# Mutations of a 73-Residue Minibinder Against a WXG100 Family Protein

## Sequences and site

The target is a WXG100 family type VII secretion target from Bacillales, and the sequence used may be one domain of it. The binder is a minibinder of 73 residues.

Target sequence: MMDDKKISQYLNDIQNLSAAESELDTFIGSLREAQLKYRDSIEQLYSWKAGEAKERASQWSADFFLELSKKIHRLEDKRYDIIQTRKRLDSLMRAEINSGPKW

Starting binder sequence: MSLRSLVEAIARIYRGPFGRIPEIIENLIEQPSAFPEDGPSGSSSSETIERLQEALIEAADRLEDVIERYIDR

Folding the sequences together gives this model.
Amino acid sequence: MMDDKKISQYLNDIQNLSAAESELDTFIGSLREAQLKYRDSIEQLYSWKAGEAKERASQWSADFFLELSKKIHRLEDKRYDIIQTRKRLDSLMRAEINSGPKW
Amino acid sequence: MSLRSLVEAIARIYRGPFGRIPEIIENLIEQPSAFPEDGPSGSSSSETIERLQEALIEAADRLEDVIERYIDR
């Protein structure tokens, strides 16, 4: 016998996880776009400089780029965790369906 | 605690302070007269750049925190 309430709860959770993945993917894309625009802006601001001023601007850009890249990578890991959680719930839901009525 | 709260929390960070960063960057590029002539020695440009860095890092940190509260250890 299928448990319609339990299956509905699985479906609701799967749907919300898909929505969370989509929002996170958009956010990660926006972070990367902002990161690249920031780098381009720094390069434009100091493109005419040489020596110490350019070296300092290059250091700012490199340090920030590296730090933000690490955080974006962690967010991609979290996106993967959301996907794996959704897959696990789908498996549990399919097991619930199969334990009920014969097919 | 619900997964809909997670979706809403992510969207709130995106639409809040983070959502203004691309606009700030474009305004900085579109107004060259606002650029300091001496680059890093110009304090107002350095402060704007530093604030942009801080905003991006904060947004990423908050997003990671929010997801960890709902999804994982």
């Amino acid at each position: 016998m299928m448990d319609d309430k339990k299956i509905s709860q699985y479906l609701n959770d799967i749907q919300n996880l898909s929505a969370a993945e989509s929002e996170l993917d958009t956010f990660i894309g926006s972070l990367r776009e902002a990161q690249l625009k920031y780098r381009d802006s720094i390069e434009q601001l100091y493109s005419w400089k040489a020596g110490e001023a350019k070296e300092r601007a290059s250091q700012w850009s490199a340090d920030f780029f590296l730090e933000l890249s690490k955080k974006i990578h962690r967010l991609e890991d979290k996106r993967y965790d959301i996907i794996q959680t959704r897959k696990r719930l789908d498996s549990l839901m399919r097991a619930e369906i199969n334990s009920g009525p014969k097919w | 605690m619900s997964l809909r709260s997670l979706v809403e929390a992510i969207a709130r960070i995106y639409r809040g302070p983070f959502g203004r960063i691309p606009e700030i960057i474009e305004n900085l590029i579109e107004q060259p007269s606002a650029f300091p002539e001496d680059g890093p020695s110009g304090s107002s440009s350095s402060e704007t750049i530093e604030r942009l860095q801080e905003a991006l890092i904060e947004a990423a940190d908050r997003l990671e925190d929010v997801i960890e509260r709902y999804i994982d250890r």

Every structure and every ranking here comes from computation, so the effects on binding are reasonable estimates rather than measurements.

The target site is almost entirely helical. One stretch runs from D13 to L45, the loop residues W48 and K49 follow, and a second stretch runs from W60 to T85. The surface mixes greasy and aromatic side chains (L17, L24, F27, L31, L45, W60, F64, L68) with a basic strip (K71, R74, K78).

The starting binder meets this site with two helices. In helix 1, L3, L6, V7, I10, I13, Y14, F18, I25 and L28 lie along the first target stretch. In helix 2, I49, Q53, L56, I57, L63, I67 and I71 cover mostly the second, while D61 and E68 form modelled salt bridges with target K71 and K78. The binder loop adds F35 against L45 and P40 against W60. This is the first working design, and each round changes the working design of that moment.

## 1. I67W

The first mutation replaces I67, in binder helix 2, with tryptophan. It ranks worse than the working design, which stays as it is. I67 rests on target L24 and K78, a greasy residue beside the carbon chain of a lysine. With W67, the model no longer places the complex with confidence, so there are no new contacts to interpret. A plausible reason is size: tryptophan is much bulkier than isoleucine.

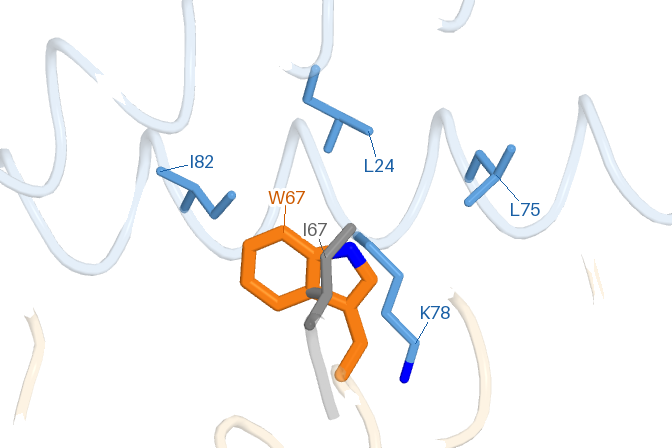
Close-up of I67W with target residues L24, L75, K78 and I82; the old side chain is gray, the new one orange and the target's residues blue. These views use one predicted model apiece and draw its polar contacts as dashes; the text follows the consensus of the predictions, so the two can differ.

## 2. I10N

I10, in binder helix 1, becomes asparagine. By the score the variant is inferior, and the working design is kept. The isoleucine packs against target E23. The asparagine variant has no reliably predicted pose, so what N10 would touch remains unknown. Asparagine is smaller and polar, and probably gives up greasy contact that the isoleucine supplies.

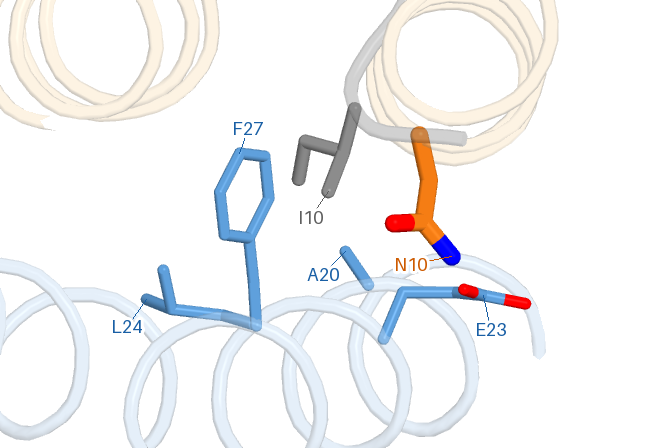
Close-up of I10N, with the variant laid onto the earlier design's pose, beside target residues A20, E23, L24 and F27.

## 3. A60G

This round trims A60, in binder helix 2, to glycine. The result ranks worse, and the working design does not change. A60 makes one small contact, its methyl group against target K71. G60 has no side chain to offer there, and the model loses confidence in the pose as a whole. Glycine also tends to loosen helices, which may matter more than the lost contact.

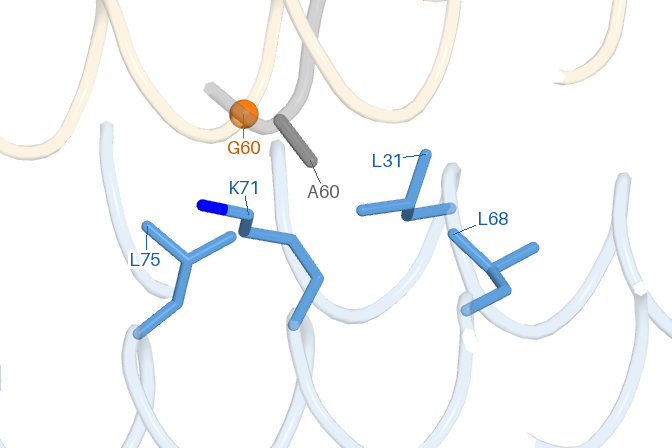
Close-up of A60G with target residues L31, L68, K71 and L75.

## 4. L63M

L63, in binder helix 2, is exchanged for methionine. This version ranks better and becomes the working design. The leucine packs against target L24, F27 and L75, and M63 touches the same three residues. Elsewhere, binder Y14 picks up a contact with target T26. The contact list at position 63 is unchanged, so it does not explain the gain by itself. Methionine's longer, more flexible side chain may simply fill this greasy pocket better.

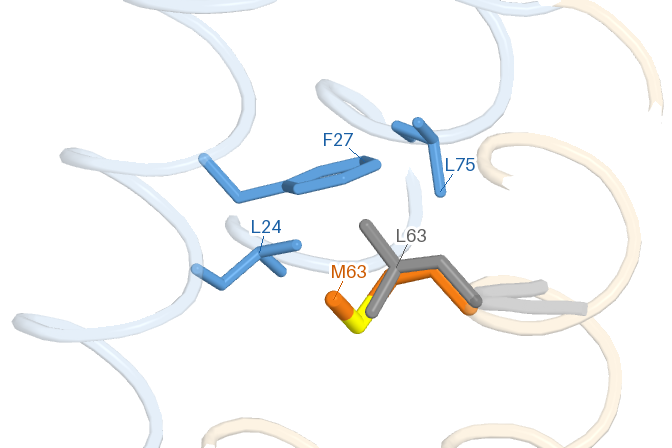
Close-up of L63M with target residues L24, F27 and L75.

## 5. S46R

At the start of binder helix 2, S46 is replaced by arginine. The two designs rank about the same, so the working design carries on unchanged. S46 only grazes target W60, and R46 does no more than that despite its length and positive charge. The likely reading is that this position sits at the margin of the interface, where a larger side chain finds little to hold.

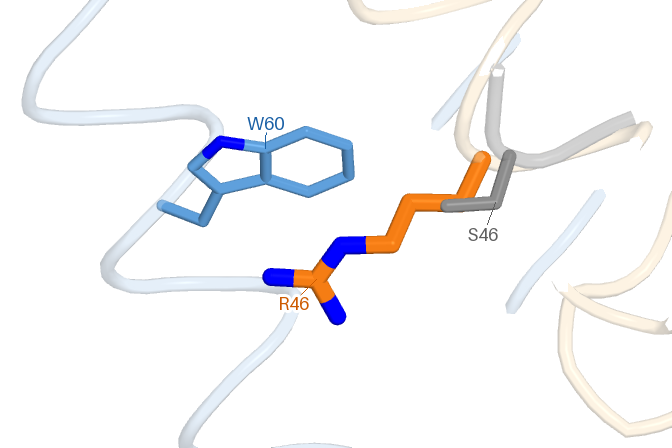
Close-up of S46R with target residue W60.

## 6. D38Q

D38 lies in the binder loop between the helices, and here it becomes glutamine. There is no real difference in rank, and the mutation is not carried forward. Neither the aspartate nor the glutamine keeps a steady contact with the target. Removing a negative charge here has no visible effect in the prediction, which fits a side chain that points at nothing on the target.

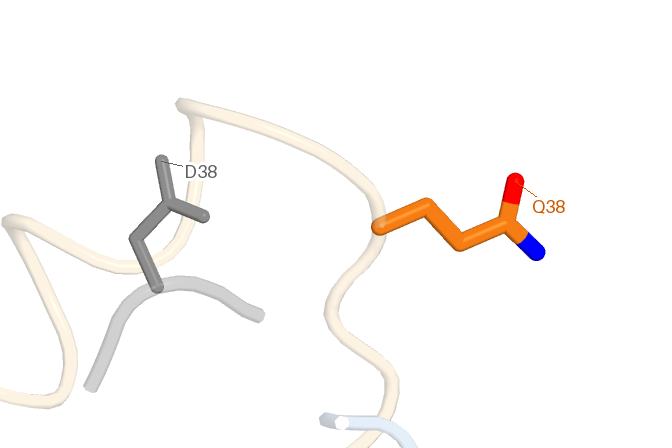
Close-up of D38Q, with the old binder laid onto the new pose; no target residue is close enough to be drawn.

## 7. R73A

The last residue of the binder, R73, is cut back to alanine. The shortened side chain leaves the design inferior by the score, and the working design is retained. Neither R73 nor A73 has a steady target contact. Nearby, binder I67 gains a contact with target I82 while I71 loses one with D81. These small exchanges do not account for the drop, and the cause stays open.

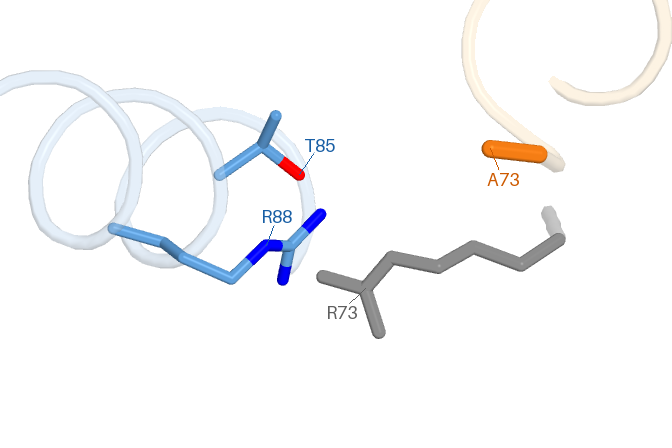
Close-up of R73A with target residues T85 and R88.

## 8. I25Q

I25, in binder helix 1, is changed to glutamine. The variant ranks worse, leaving the working design in place. In that design, I25 packs against target A34 and the carbon chain of K37. Q25 holds no steady contact, and the predicted pose shifts. At the far end of the same helix, L3 loses D13 and L17, and L6 loses A20. The polar amide probably suits this greasy contact poorly, although the shift makes it hard to separate local from distant effects.

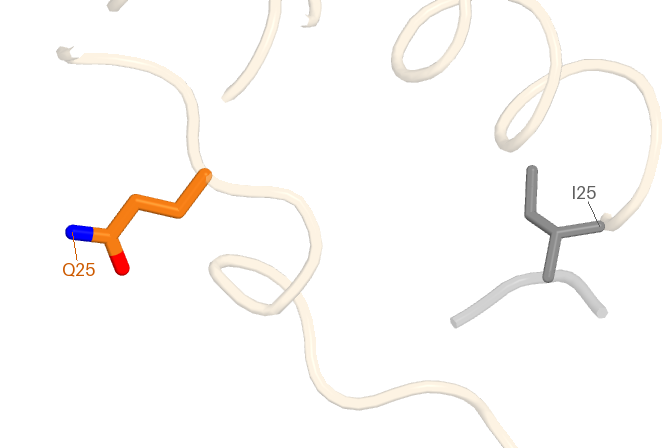
Close-up of I25Q, with the old binder laid onto the new pose; no target residue is close enough to be drawn.

## 9. P32I

P32, at the end of binder helix 1, becomes isoleucine. The new version is superior by the score and is now the working design. The proline only brushes target L45 and W48, whereas I32 packs against S41, Q44 and L45. Binder Y14 also gains a hydrogen bond to the backbone of target E23, and I67 reaches I82. Against that, V7 loses A19, Y14 loses T26 and I57 loses L68. The larger greasy side chain, now in real contact with L45, is the simplest explanation for the predicted gain.

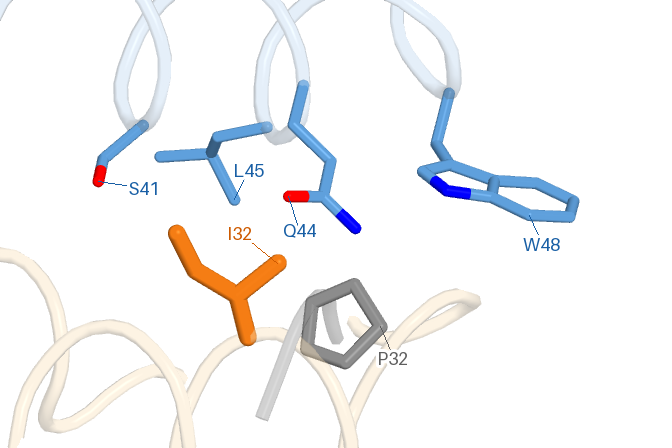
Close-up of P32I with target residues S41, Q44, L45 and W48.

## 10. F18L

F18, in binder helix 1, is replaced by leucine. It ranks worse, and the phenylalanine stays. F18 spans target F27, S30 and L31, while L18 keeps only F27. Other parts of the binder gain contacts: V7 with A19, Y14 with T26, and P40 with target Y46. I25, however, loses A34. The gains evidently do not compensate. Leucine is smaller and lacks the aromatic ring, so it probably covers too little of this patch.

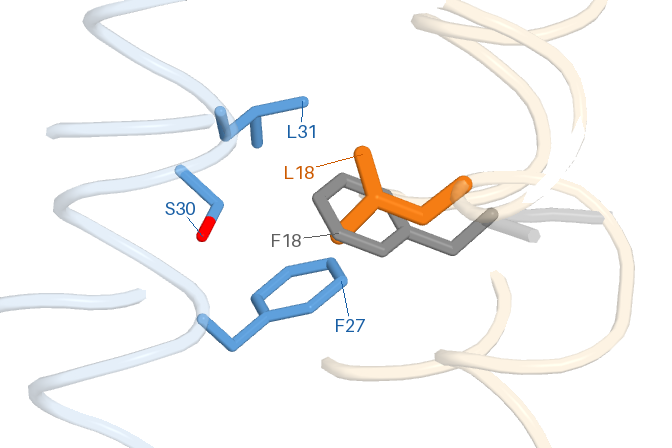
Close-up of F18L with target residues F27, S30 and L31.

## 11. Q53V

In binder helix 2, Q53 gives way to valine. By the score this is an inferior design, and it is set aside. Q53 makes a hydrogen bond to target Y38 and packs against Y38, W60 and F64. V53 still touches Y38 and F64 but loses both W60 and the hydrogen bond. Further away, V7 gains A19 and L56 gains A34, while L3 loses N16 and F18 loses F27 and S30. Valine cannot form a side-chain hydrogen bond, which likely contributes to the predicted loss even though the surroundings are aromatic.

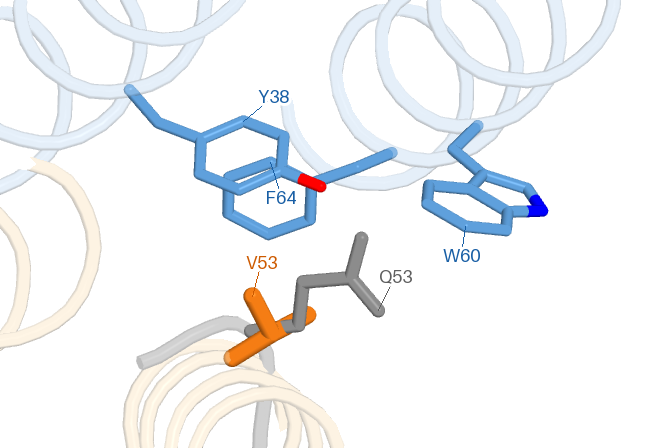
Close-up of Q53V with target residues Y38, W60 and F64.

## 12. A60R

Position 60 is revisited, this time with arginine in place of the alanine. The variant ranks far worse than the working design, which is kept. A60 again starts from its single contact with target K71. With R60, the model finds no trustworthy pose, so no new contacts can be described. Arginine is long and positively charged, and it would be placed in a tight spot close to a lysine. Crowding, charge repulsion or both may be at work.

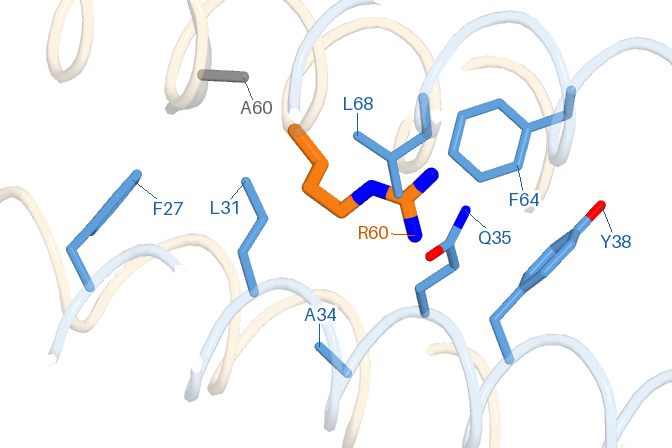
Close-up of A60R, with the variant laid onto the earlier design's pose, beside target residues F27, L31, A34, Q35, Y38, F64 and L68.

## 13. D61G

D61, the next residue in binder helix 2, is reduced to glycine. It ranks far worse, and the aspartate remains. D61 packs against target K71 and forms a salt bridge with it, but G61 hardly reaches that lysine. Some contacts appear, including a hydrogen bond from the backbone of binder P36 to K49 and packing of I57 on L68. Others go: L28 with S41, I32 with Q44, and I49 with I42. The lost negative charge opposite K71 is a likely part of the cause.

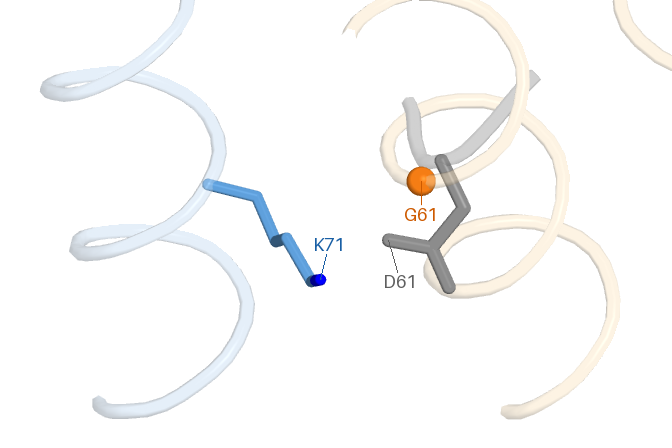
Close-up of D61G with target residue K71.

## 14. I67F

Phenylalanine now takes the place of I67 in binder helix 2. The outcome is far worse by rank, and the isoleucine is kept. In the working design, I67 packs against target L24, K78 and I82. F67 keeps L24 and I82 but loses K78, and the predicted pose shifts. At the other helix, L3 loses D13 and L17, and Y14 loses its hydrogen bond to the backbone of E23. The larger, rigid aromatic ring probably does not fit here without disturbing the rest.

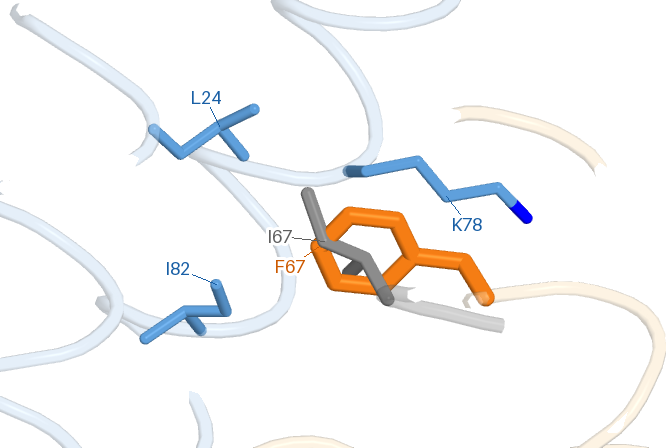
Close-up of I67F with target residues L24, K78 and I82.

## 15. G42L

G42, at the start of binder helix 2, is changed to leucine. This design ranks better and replaces the working design. The glycine has no steady contact with the target, while L42 packs against L45 and the carbon chain of K49. No other contact changes are noted. A greasy side chain where there was none is therefore a reasonable explanation for the predicted improvement.

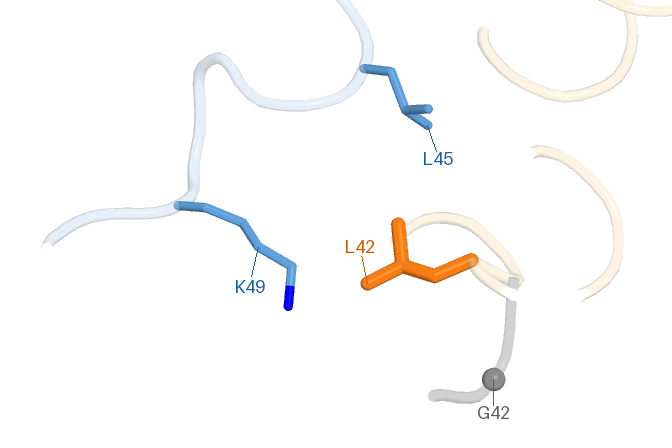
Close-up of G42L, with the old binder laid onto the new pose, beside target residues L45 and K49.

## 16. E68K

E68, in binder helix 2, becomes lysine, which reverses its charge. The swap is inferior by the score, and the glutamate stays. E68 packs against target K78 and forms a salt bridge with it. K68 still packs against K78, but the salt bridge is gone and two positive charges now sit side by side. That repulsion is the likely reason for the worse rank.

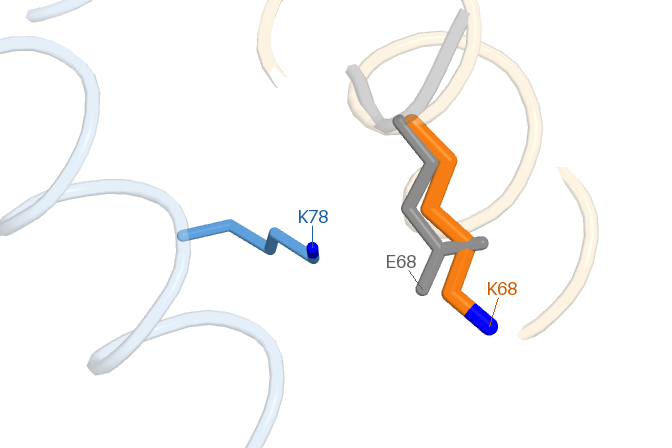
Close-up of E68K with target residue K78.

## 17. I67W

Tryptophan is tried at position 67 again, now in a working design that carries M63, I32 and L42. It ranks far worse, and I67 remains. This time the contacts can be read: W67 keeps L24, K78 and I82 and adds A20. Binder I71 gains K78, but L3 loses L17, L6 loses A20, and Y14 loses its hydrogen bond to the backbone of F27. More contact at position 67 thus comes with less along helix 1, as might be expected if the bulky ring crowds the space.

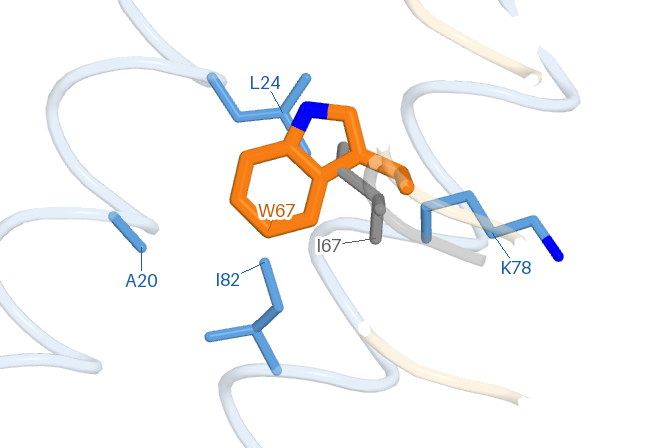
Close-up of I67W with target residues A20, L24, K78 and I82.

## 18. S46Q

S46, near the start of binder helix 2, is replaced by glutamine. The variant ranks level with the working design and is not adopted. Both S46 and Q46 merely skim target W60. The longer polar side chain apparently finds no firm partner, much as the charged R46 did not.

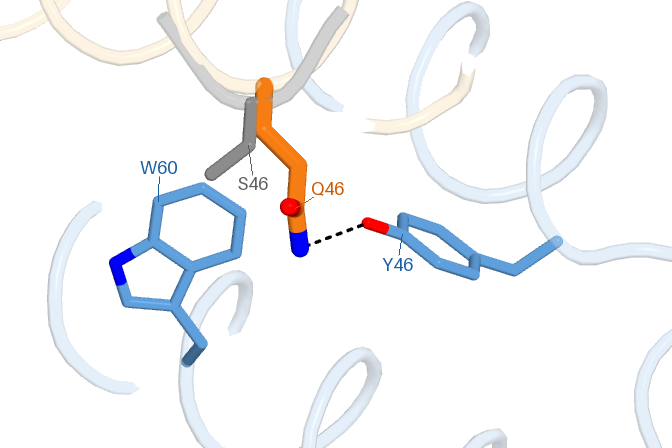
Close-up of S46Q with target residues Y46 and W60.

## Resulting design

The best design overall carries three mutations relative to the start: L63M, P32I and G42L. It ranks far better than the starting binder, and its interface is predicted with confidence.

Final binder sequence: MSLRSLVEAIARIYRGPFGRIPEIIENLIEQISAFPEDGPSLSSSSETIERLQEALIEAADRMEDVIERYIDR

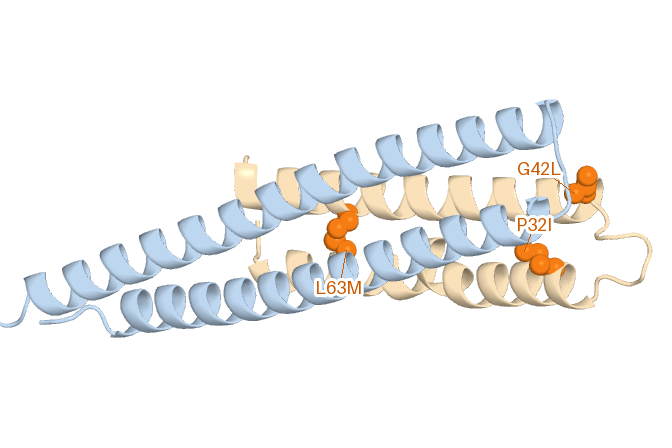
The whole final complex, with the target pale blue, the binder pale orange, and the side chains that differ from the start shown as orange spheres.

## What this target wants from a binder

The predictions favor greasy side chains along the first target stretch. I10 and I25 both rank worse when made polar, and F18 ranks worse when reduced to leucine, so the patch around F27, S30 and L31 seems to want a large aromatic. Around L45, greasy additions help: I32 and L42 each improve the rank on their own, in places where the earlier residue made little or no contact.

In helix 2, size needs care. Position 63 accepts methionine over leucine against L24, F27 and L75. Position 67 favors isoleucine: phenylalanine and tryptophan both rank worse, even where tryptophan gains contact. Position 60 favors alanine, since both glycine and arginine rank worse there.

The basic strip calls for acids. D61 opposite K71 and E68 opposite K78 are both supported by the mutations tried, although glycine at 61 removes more than charge. E64, modelled in a salt bridge with R74, fits the same pattern but is untested. Near Y38, W60 and F64, Q53 is preferred to valine, which suggests that a hydrogen-bonding group is worth keeping among the aromatics.

What to avoid, then, is polar residues at the greasy contacts, bulky aromatics at 67, and positive charge facing K78. Positions 38 and 46 appear tolerant and offer little to gain from the changes tried. R73 is best left alone, though its contacts do not show why.